# Mutating a minibinder against a bacterial FMN reductase-like protein

The target was a bacterial protein containing an NADPH-dependent FMN reductase-like domain. Its binding site combined a largely hydrophobic helix with neighbouring loops and several charged side chains.

Target sequence: MKTAVISYSLTGNNEALANSIAEELAVEHIRITEPKPRTMGSIVLDTIFNRTPQVQPMSSRLENYDLILFCGPVWLGQVATPLRAYLKYLKTDLRRYAFISISGGADGANTKLAGELKKRVGREPIALIDLHIADLLPPDPKPVRKDTSAYRISDGDIEKLTGTIVKTVREAISNWQ

The starting binder, 66 residues long: SNYELIKASLVALRKHHAAYRGTGFSRFYADLIKFFERELRRARSGDDISSLGRDLEDFGAADIEL

Structure prediction before any mutation:
Amino acid sequence: MKTAVISYSLTGNNEALANSIAEELAVEHIRITEPKPRTMGSIVLDTIFNRTPQVQPMSSRLENYDLILFCGPVWLGQVATPLRAYLKYLKTDLRRYAFISISGGADGANTKLAGELKKRVGREPIALIDLHIADLLPPDPKPVRKDTSAYRISDGDIEKLTGTIVKTVREAISNWQ
Amino acid sequence: SNYELIKASLVALRKHHAAYRGTGFSRFYADLIKFFERELRRARSGDDISSLGRDLEDFGAADIEL
């Protein structure tokens, strides 16, 4: 089963995690880029207007793989807009996928994420791993948005999270046979 | 125009707010609605809203969780 990790990252947390996952699995890491840096305004507007921005590489790059591991943020409770083109591509291509995200989590779990992925791709991922920076921070006082937005995952965080993610993905692959 | 953008954004935000009722994101969408409602009142009173993009960046930097 030829596998790739495809990632988007704003602050670097998802890229660092994606790179570590790809290294542990010995697979290619495809990084999504945009022509201009993202701004908070563009994040809000693209999200609320349901836009799918132009990104590189072209979605046809995914045709080389049997399994796609997405790694990217959840914005405003929704899949980050730069990932949307690739999810849409999979709707017509029937490849298997997993979705991994580390996002802030100060507002709790991303409870609508599974439904959104199923709607965008037309099928459930083999694994959905919704990680929260709030869970990496001291629980008292309870982390707020300012705390989670400022945090950058450490090498120790990356090592621990990668081990758990790779175990979950390998188990999901085994169950699909 | 910024005026038309504000109006369109409020329509879109109210739809998202309704869709996320009962989740932790309900407050976040409500805060964005308040921001754009303030900008709408400013525009209707004749205030300069050419800084809308900059003001949204400042709002987002303080309170938007990514």
């Amino acid at each position: 089963m030829k596998t790739a990790v495809i990632s988007y990252s704003l602050t670097g947390n998802n890229e660092a995690l994606a790179n570590s996952i790809a290294e542990e699995l010995a697979v290619e890491h495809i990084r999504i880029t945009e022509p201009k840096p993202r701004t908070m305004g563009s994040i809000v507007l693209d999200t609320i207007f349901n836009r799918t921005p132009q990104v590189q590489p072209m979605s046809s790059r995914l045709e080389n793989y049997d399994l796609i591991l997405f790694c990217g943020p959840v914005w405003l409770g929704q899949v980050a807009t730069p990932l949307r083109a690739y999810l849409k591509y999979l709707k017509t291509d029937l490849r298997r996928y997993a979705f991994i995200s580390i996002s802030g989590g100060a507002d709790g779990a991303n409870t609508k994420l599974a439904g959104e992925l199923k709607k965008r791709v037309g099928r459930e991922p083999i694994a959905l791993i919704d990680l929260h920076i709030a869970d990496l921070l001291p629980p008292d006082p309870k982390p707020v948005r300012k705390d989670t937005s400022a945090y950058r995952i450490s090498d120790g965080d990356i090592e621990k999270l990668t081990g758990t993610i790779v175990k979950t993905v390998r188990e999901a692959i085994s169950n699909w046979q | 125009s910024n005026y038309e953008l504000i109006k369109a954004s409020l329509v879109a935000l109210r739809k998202h707010h309704a869709a996320y009722r009962g989740t932790g994101f309900s407050r976040f969408y409500a805060d964005l609605i308040k921001f754009f409602e303030r900008e709408l009142r400013r525009a209707r009173s004749g205030d300069d809203i050419s800084s809308l993009g900059r003001d949204l960046e400042d709002f987002g930097a303080a309170d938007i969780e990514l």

The binder's first helix lay against target Leu45, Ile48 and Phe49, its second against Leu76, and its third against Met40 and Gly41. Its tail reached the target loop around Gly104. Each mutant was made from the best design so far, the current lead, and compared with it. All structures and outcomes here were computed, and none was tested experimentally.

1. Binding with phenylalanine 25 to lysine and glutamate 57 to isoleucine was predicted to worsen sharply. Binder Phe25 had rested on target Leu76, Gly77 and Asn110, while Glu57 had hydrogen-bonded to target Thr39 and the backbone of Met40 and Gly41. The mutant could not be placed reliably. A charge beside a hydrophobic patch, or isoleucine's inability to replace those bonds, may have been responsible.

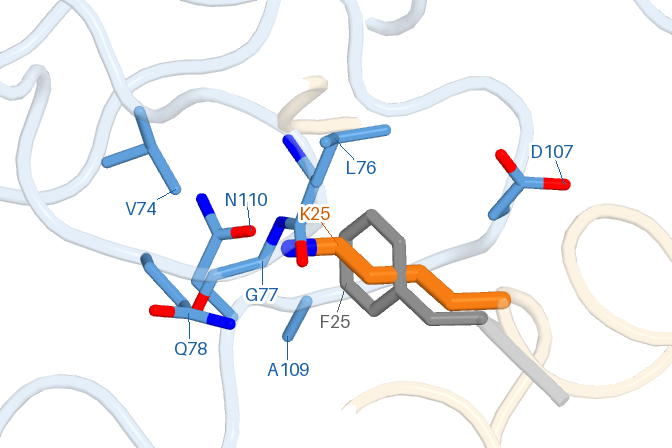
Phenylalanine 25 to lysine, overlaid on the earlier pose, with the old side chain gray, the new one orange and target residues including Leu76 and Gly77 blue. Here and below, any dashes link polar atoms that lie close in one sampled model; the description keeps to bonds found in a majority of the models.

2. Alanine 8 to isoleucine with isoleucine 64 to phenylalanine weakened predicted binding. Binder position 8 still met target Phe49, and the tail's new ring reached beyond target Met40 to Ile43, Val44, Trp75 and Leu76. However, binder Glu57 lost its hydrogen bond to target Gly41, suggesting that accommodating the extra bulk had a cost.

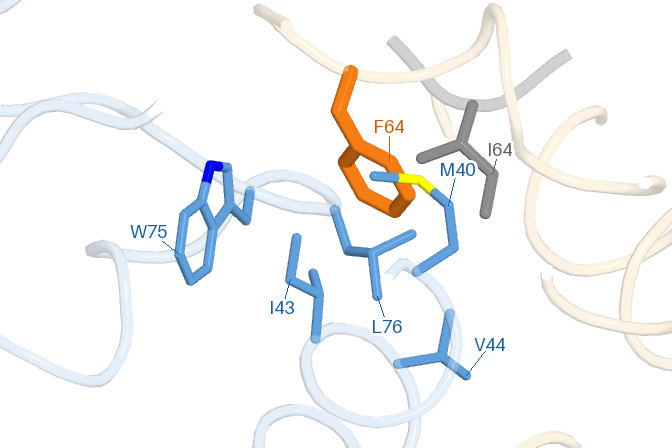
Isoleucine 64 to phenylalanine near target Met40 and Trp75, with the old binder overlaid on the new pose.

3. With phenylalanine 28 to tryptophan and leucine 66 to glutamine, the binder ranked alongside the current lead in predicted binding. Binder Trp28 added target Met40 to its contacts. Binder Gln66 left a hydrophobic patch around target Trp75 for polar Thr11, Asn13 and Thr148, so gains and losses may have cancelled.

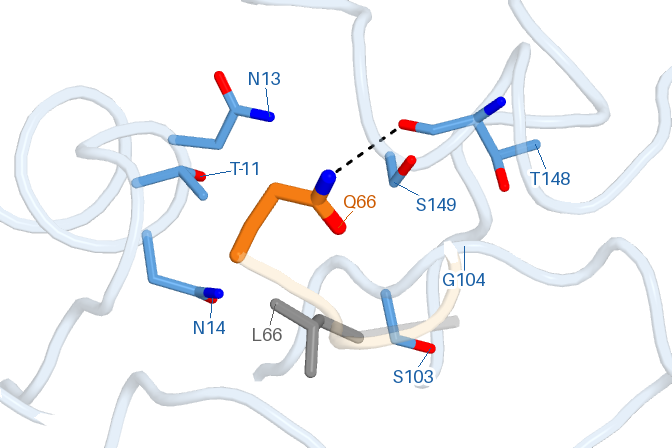
Leucine 66 to glutamine near target Thr11, Asn13 and Thr148, with the old binder overlaid on the new pose.

4. When the binder took on phenylalanine 25 to tyrosine and glycine 60 to valine, its predicted engagement with the target was enhanced. Binder Tyr25 stayed against target Leu76 and Gly77, reached Asp107 and hydrogen-bonded to Asn110. Binder Val60 settled against target Met40, which glycine had only grazed. Either the polar bond or the hydrophobic packing could have helped, and this mutant became the current lead.

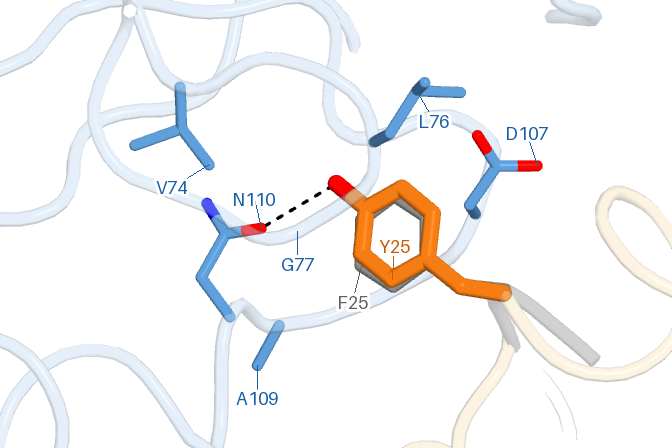
Phenylalanine 25 to tyrosine beside target Leu76, Asp107 and Asn110.

5. The mutant with serine 9 to isoleucine and threonine 23 to aspartate was expected to bind less avidly than the current lead. Binder Ile9 pressed against target Leu45 and Phe49, while position 23 traded target Lys112 for hydrogen bonds to Thr111. The binder shifted, and its Leu5 and Ala8 lost target Phe49, perhaps crowded out by the isoleucine.

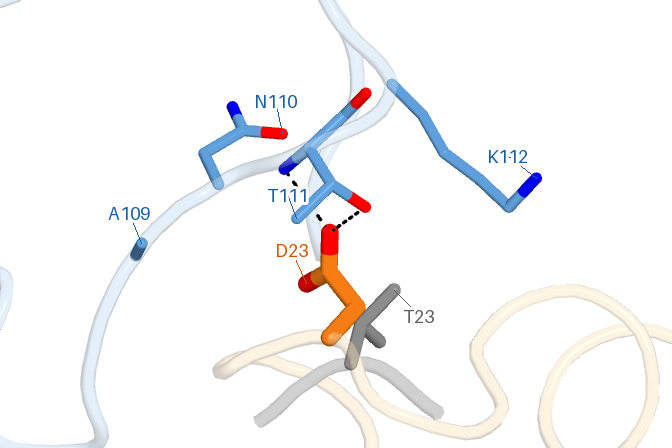
Threonine 23 to aspartate beside target Asn110, Thr111 and Lys112.

6. Applied together, tyrosine 25 to alanine and glutamate 57 to aspartate were predicted to benefit binding. Binder Ala25 kept only target Leu76, and the shorter Asp57 kept only the bond to target Gly41. Meanwhile, binder Gly24 gained a backbone hydrogen bond with target Ala109, and binder Arg27 a salt bridge with target Asp107. Removing the ring may have let these neighbours approach. Both mutations joined Val60 in the current lead.

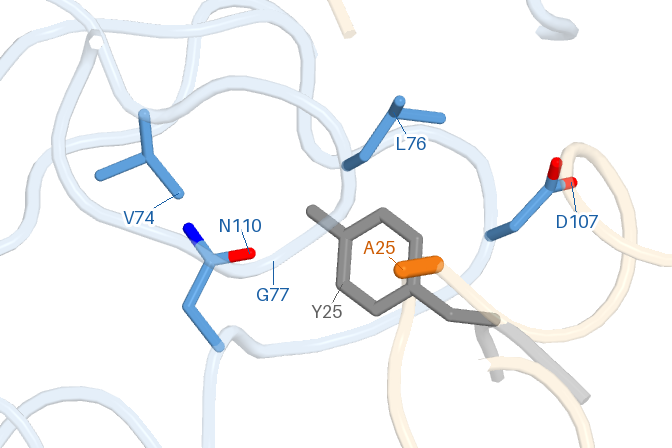
Tyrosine 25 to alanine beside target Leu76, Gly77 and Asp107.

7. Binding with arginine 27 to lysine and phenylalanine 28 to isoleucine was predicted to hold. Binder Lys27 still touched target Asp107, without the salt bridge, and Ile28 retained target Leu76 and Arg145, suggesting that no ring was needed there. As with any tie, the current lead stayed.

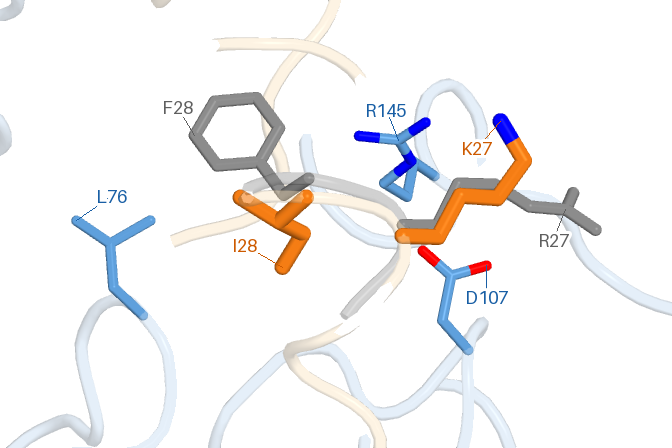
Arginine 27 to lysine and phenylalanine 28 to isoleucine beside target Leu76, Asp107 and Arg145.

8. Leucine 56 to arginine with aspartate 63 to phenylalanine greatly weakened modelled binding. Binder Leu56 had covered target Gly41 and Leu45, and Asp63 had formed a salt bridge with target Arg145. Neither replacement held a stable contact, so the drop probably reflected lost hydrophobic packing, lost charge pairing or both.

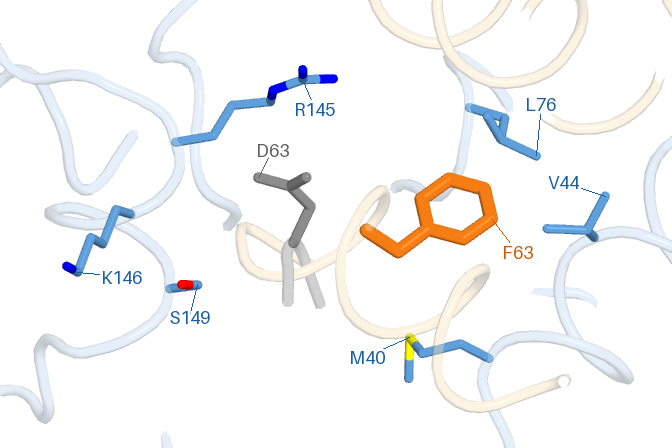
Aspartate 63 to phenylalanine, shown with target Met40, Arg145 and Lys146.

9. With alanine 25 to leucine and leucine 56 to tyrosine, the binder ranked far below the current lead in predicted binding. Its Leu25 reached target Asp107, and its Tyr56 hydrogen-bonded to the target's Gly41 backbone. But the pose moved, separating binder Tyr20 from target Gly77 and Gln78 and breaking binder Gly24's bond to target Ala109. One or both replacements may have been too bulky.

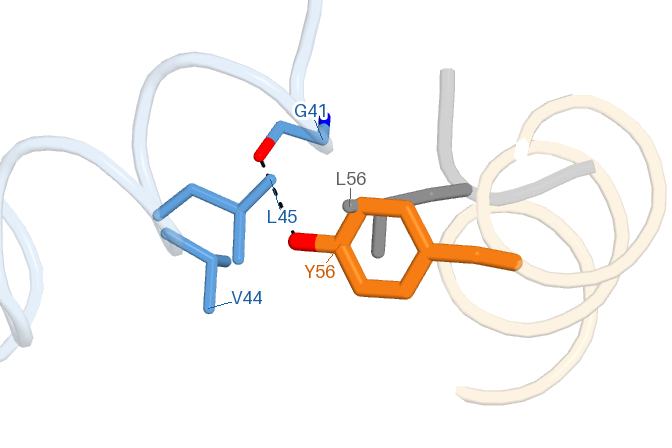
Leucine 56 to tyrosine beside target Gly41, Val44 and Leu45.

10. When the binder took on tyrosine 20 to histidine and leucine 56 to glutamine, its predicted engagement was severely impaired. Binder His20 kept target Gly77 but lost Gln78 and Lys112, while Gln56 only brushed the target helix. The smaller ring and the polar amide apparently left both patches poorly covered.

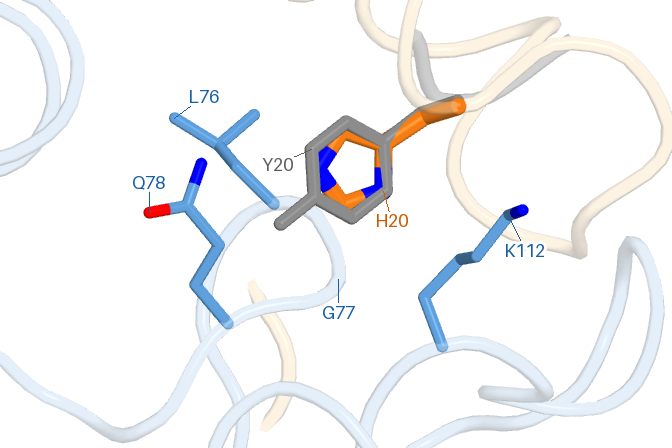
Tyrosine 20 to histidine, shown with target Gly77, Gln78 and Lys112.

11. The mutant with phenylalanine 28 to glutamate and aspartate 57 to glutamate was expected to bind about as well as the current lead. Binder Glu28 still lay against target Leu76 and Arg145, and the longer Glu57 bonded to the backbone of both target Met40 and Gly41. Binder Asp63 lost its salt bridge, possibly offsetting that gain.

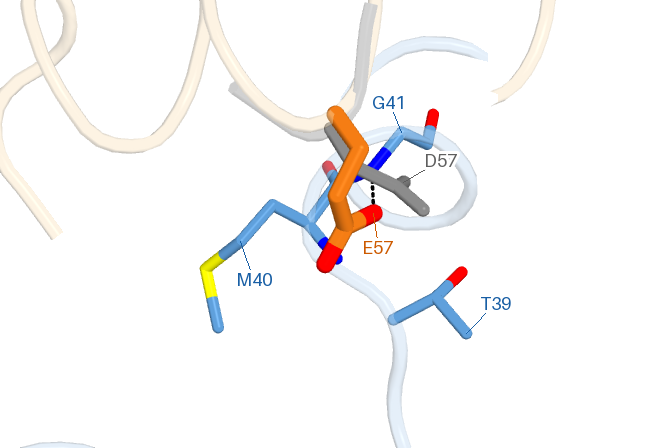
Aspartate 57 to glutamate beside target Thr39, Met40 and Gly41.

12. Applied to this binder, tyrosine 29 to valine and alanine 61 to tyrosine were predicted to be neutral for binding. Binder position 29 lost its hydrogen bonds to target Leu76 and Gln78, while position 61 stayed on target Met40. Binder His16 picked up a bond to the target's Leu76 backbone, which may have compensated.

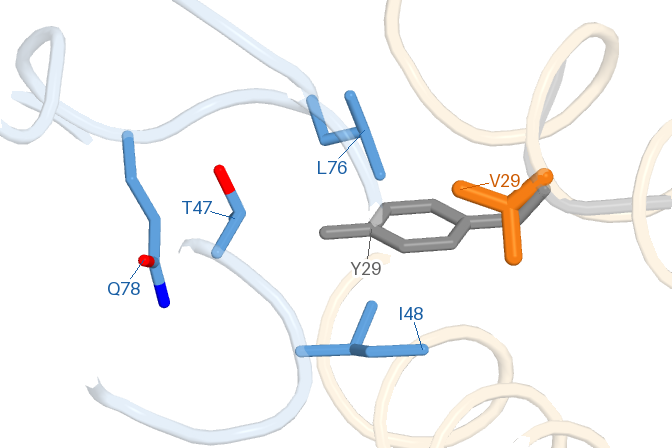
Tyrosine 29 to valine, shown with target Leu76 and Gln78.

13. Binding with histidine 16 to asparagine and glutamate 65 to aspartate was computed to hold steady. Binder Asn16 lost target Ile48 but preserved the hydrogen bond to Gln78. In the tail, Asp65 exchanged bonds to target Thr11 and Asn13 for others to Gly105, Ala106 and Thr148, suggesting that this polar region offered alternative partners.

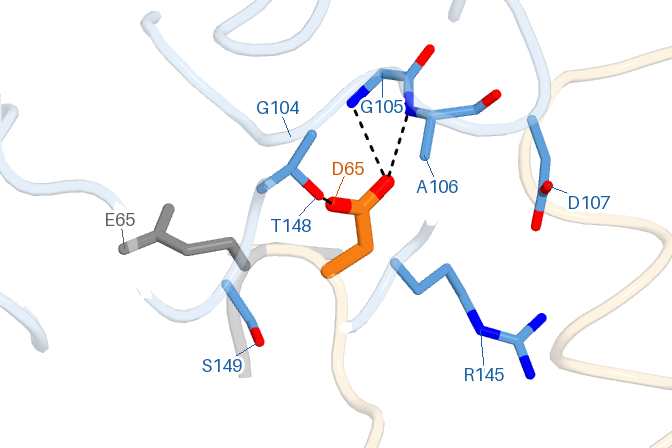
Glutamate 65 to aspartate beside target Gly105, Ala106 and Thr148.

14. Aspartate 57 to tyrosine with isoleucine 64 to tyrosine sharply weakened predicted binding. Binder Tyr57 leaned on target Met40 but lost the Gly41 bond. Binder Tyr64 gave up isoleucine's packing against target Leu10 and Met40, and neighbouring Glu65 lost its bonds to target Thr11 and Asn13. Both the third helix and the tail seemed less well anchored.

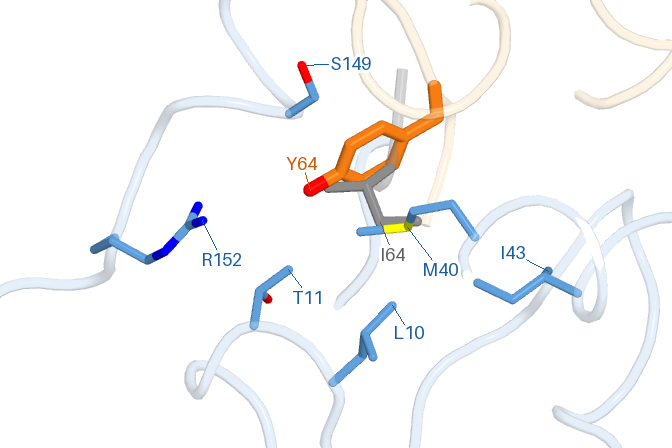
Isoleucine 64 to tyrosine, shown with target Leu10, Thr11 and Met40.

15. With threonine 23 to glutamate and isoleucine 64 to glutamine, the binder ranked level with the current lead in predicted binding. Its Glu23 added hydrogen bonds to target Thr111 and Lys112, while its Gln64 retained only a backbone bond to target Ser149. Gains in the loop may have balanced the tail's lost packing.

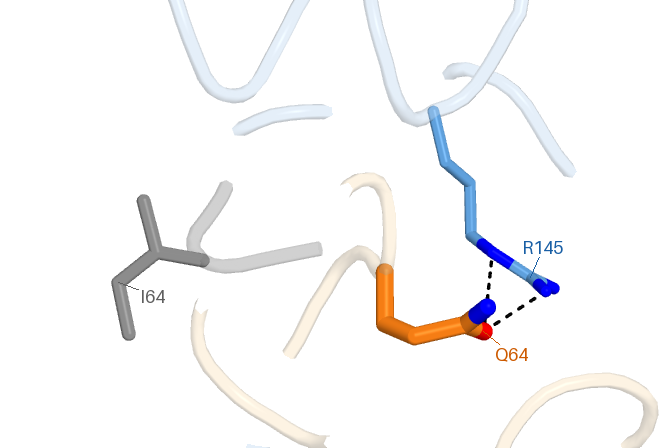
Isoleucine 64 to glutamine and target Arg145, with the old binder overlaid on the new pose.

16. When the binder took on leucine 13 to phenylalanine and aspartate 57 to asparagine, its modelled engagement was impaired. Binder Phe13 added target Val44, and Asn57 kept the bond to target Gly41, so these contacts did not explain the decline. Neutral asparagine may have suited the partially positive start of the target helix less well than an acid. Binder Ala12 also lost target Phe49.

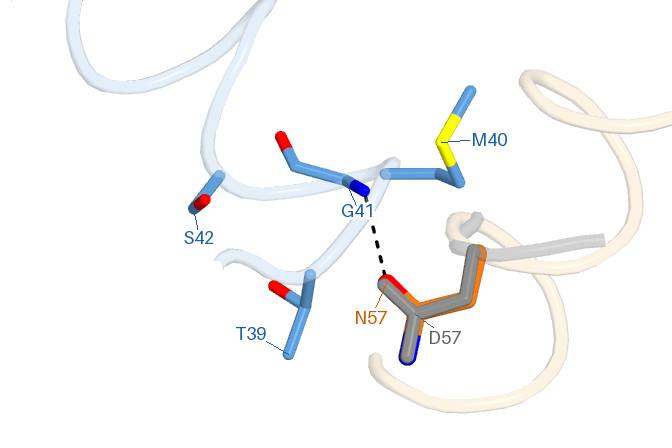
Aspartate 57 to asparagine beside target Met40 and Gly41.

17. The mutant with serine 9 to glutamate and glycine 24 to glutamate was expected to bind less avidly than the current lead. Binder Glu24 added hydrogen bonds to target Gly105 and Asn110. However, Glu9 placed a charge against the target's hydrophobic Leu45 and Phe49, and binder Leu5 and Ala8 again lost Phe49, plausibly outweighing the gains.

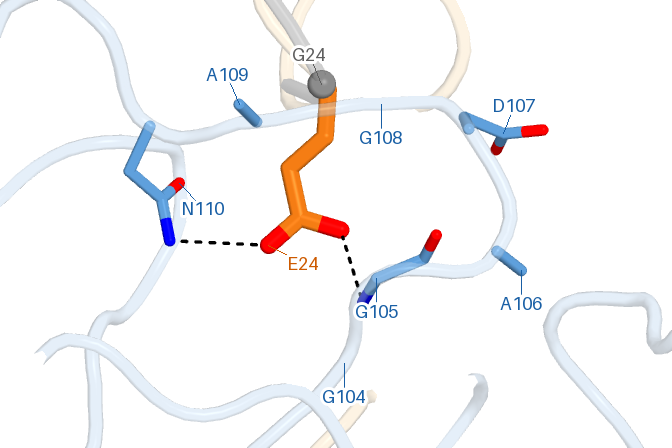
Glycine 24 to glutamate beside target Gly105, Ala109 and Asn110.

The best design overall was mutant 6, predicted to bind far better than the start and modelled with a confident interface. Its net mutations were phenylalanine 25 to alanine, glutamate 57 to aspartate and glycine 60 to valine.

Final sequence: SNYELIKASLVALRKHHAAYRGTGASRFYADLIKFFERELRRARSGDDISSLGRDLDDFVAADIEL

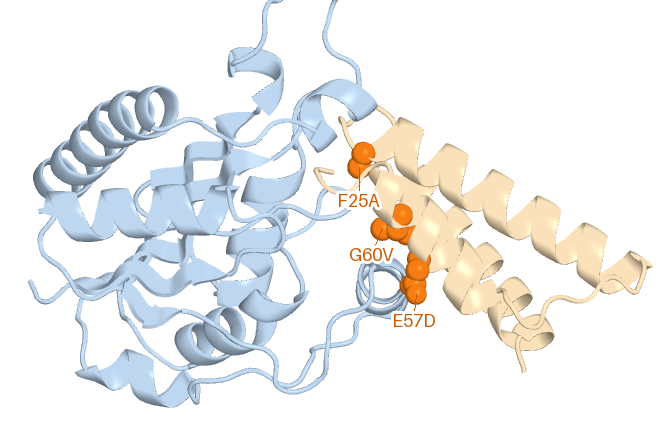
The final complex, with the target pale blue, the binder pale orange and side chains that differ from the start as orange spheres.

Because mutations came in pairs, preferences at single positions remained inferences. The predictions favored hydrophobic cover for the target helix, with binder Leu5, Ala8, Ala12 and Leu13 around target Ile48 and Phe49, Leu56 on target Leu45, and Val60 on target Met40. They also favored an acid at binder position 57, facing that helix's backbone. Along the target loops, the preferred arrangement kept binder Tyr20 and a small residue at 25, with Gly24 bonded to target Ala109. Binder positions 16, 28 and 29 appeared more forgiving.

The predictions argued most strongly against replacing binder Leu56, since arginine, tyrosine and glutamine each accompanied a large drop. They also disfavored mutants with larger side chains at binder position 9, lysine or leucine at 25, uncharged residues at 57, or aromatic rings at 64, even when these added contacts.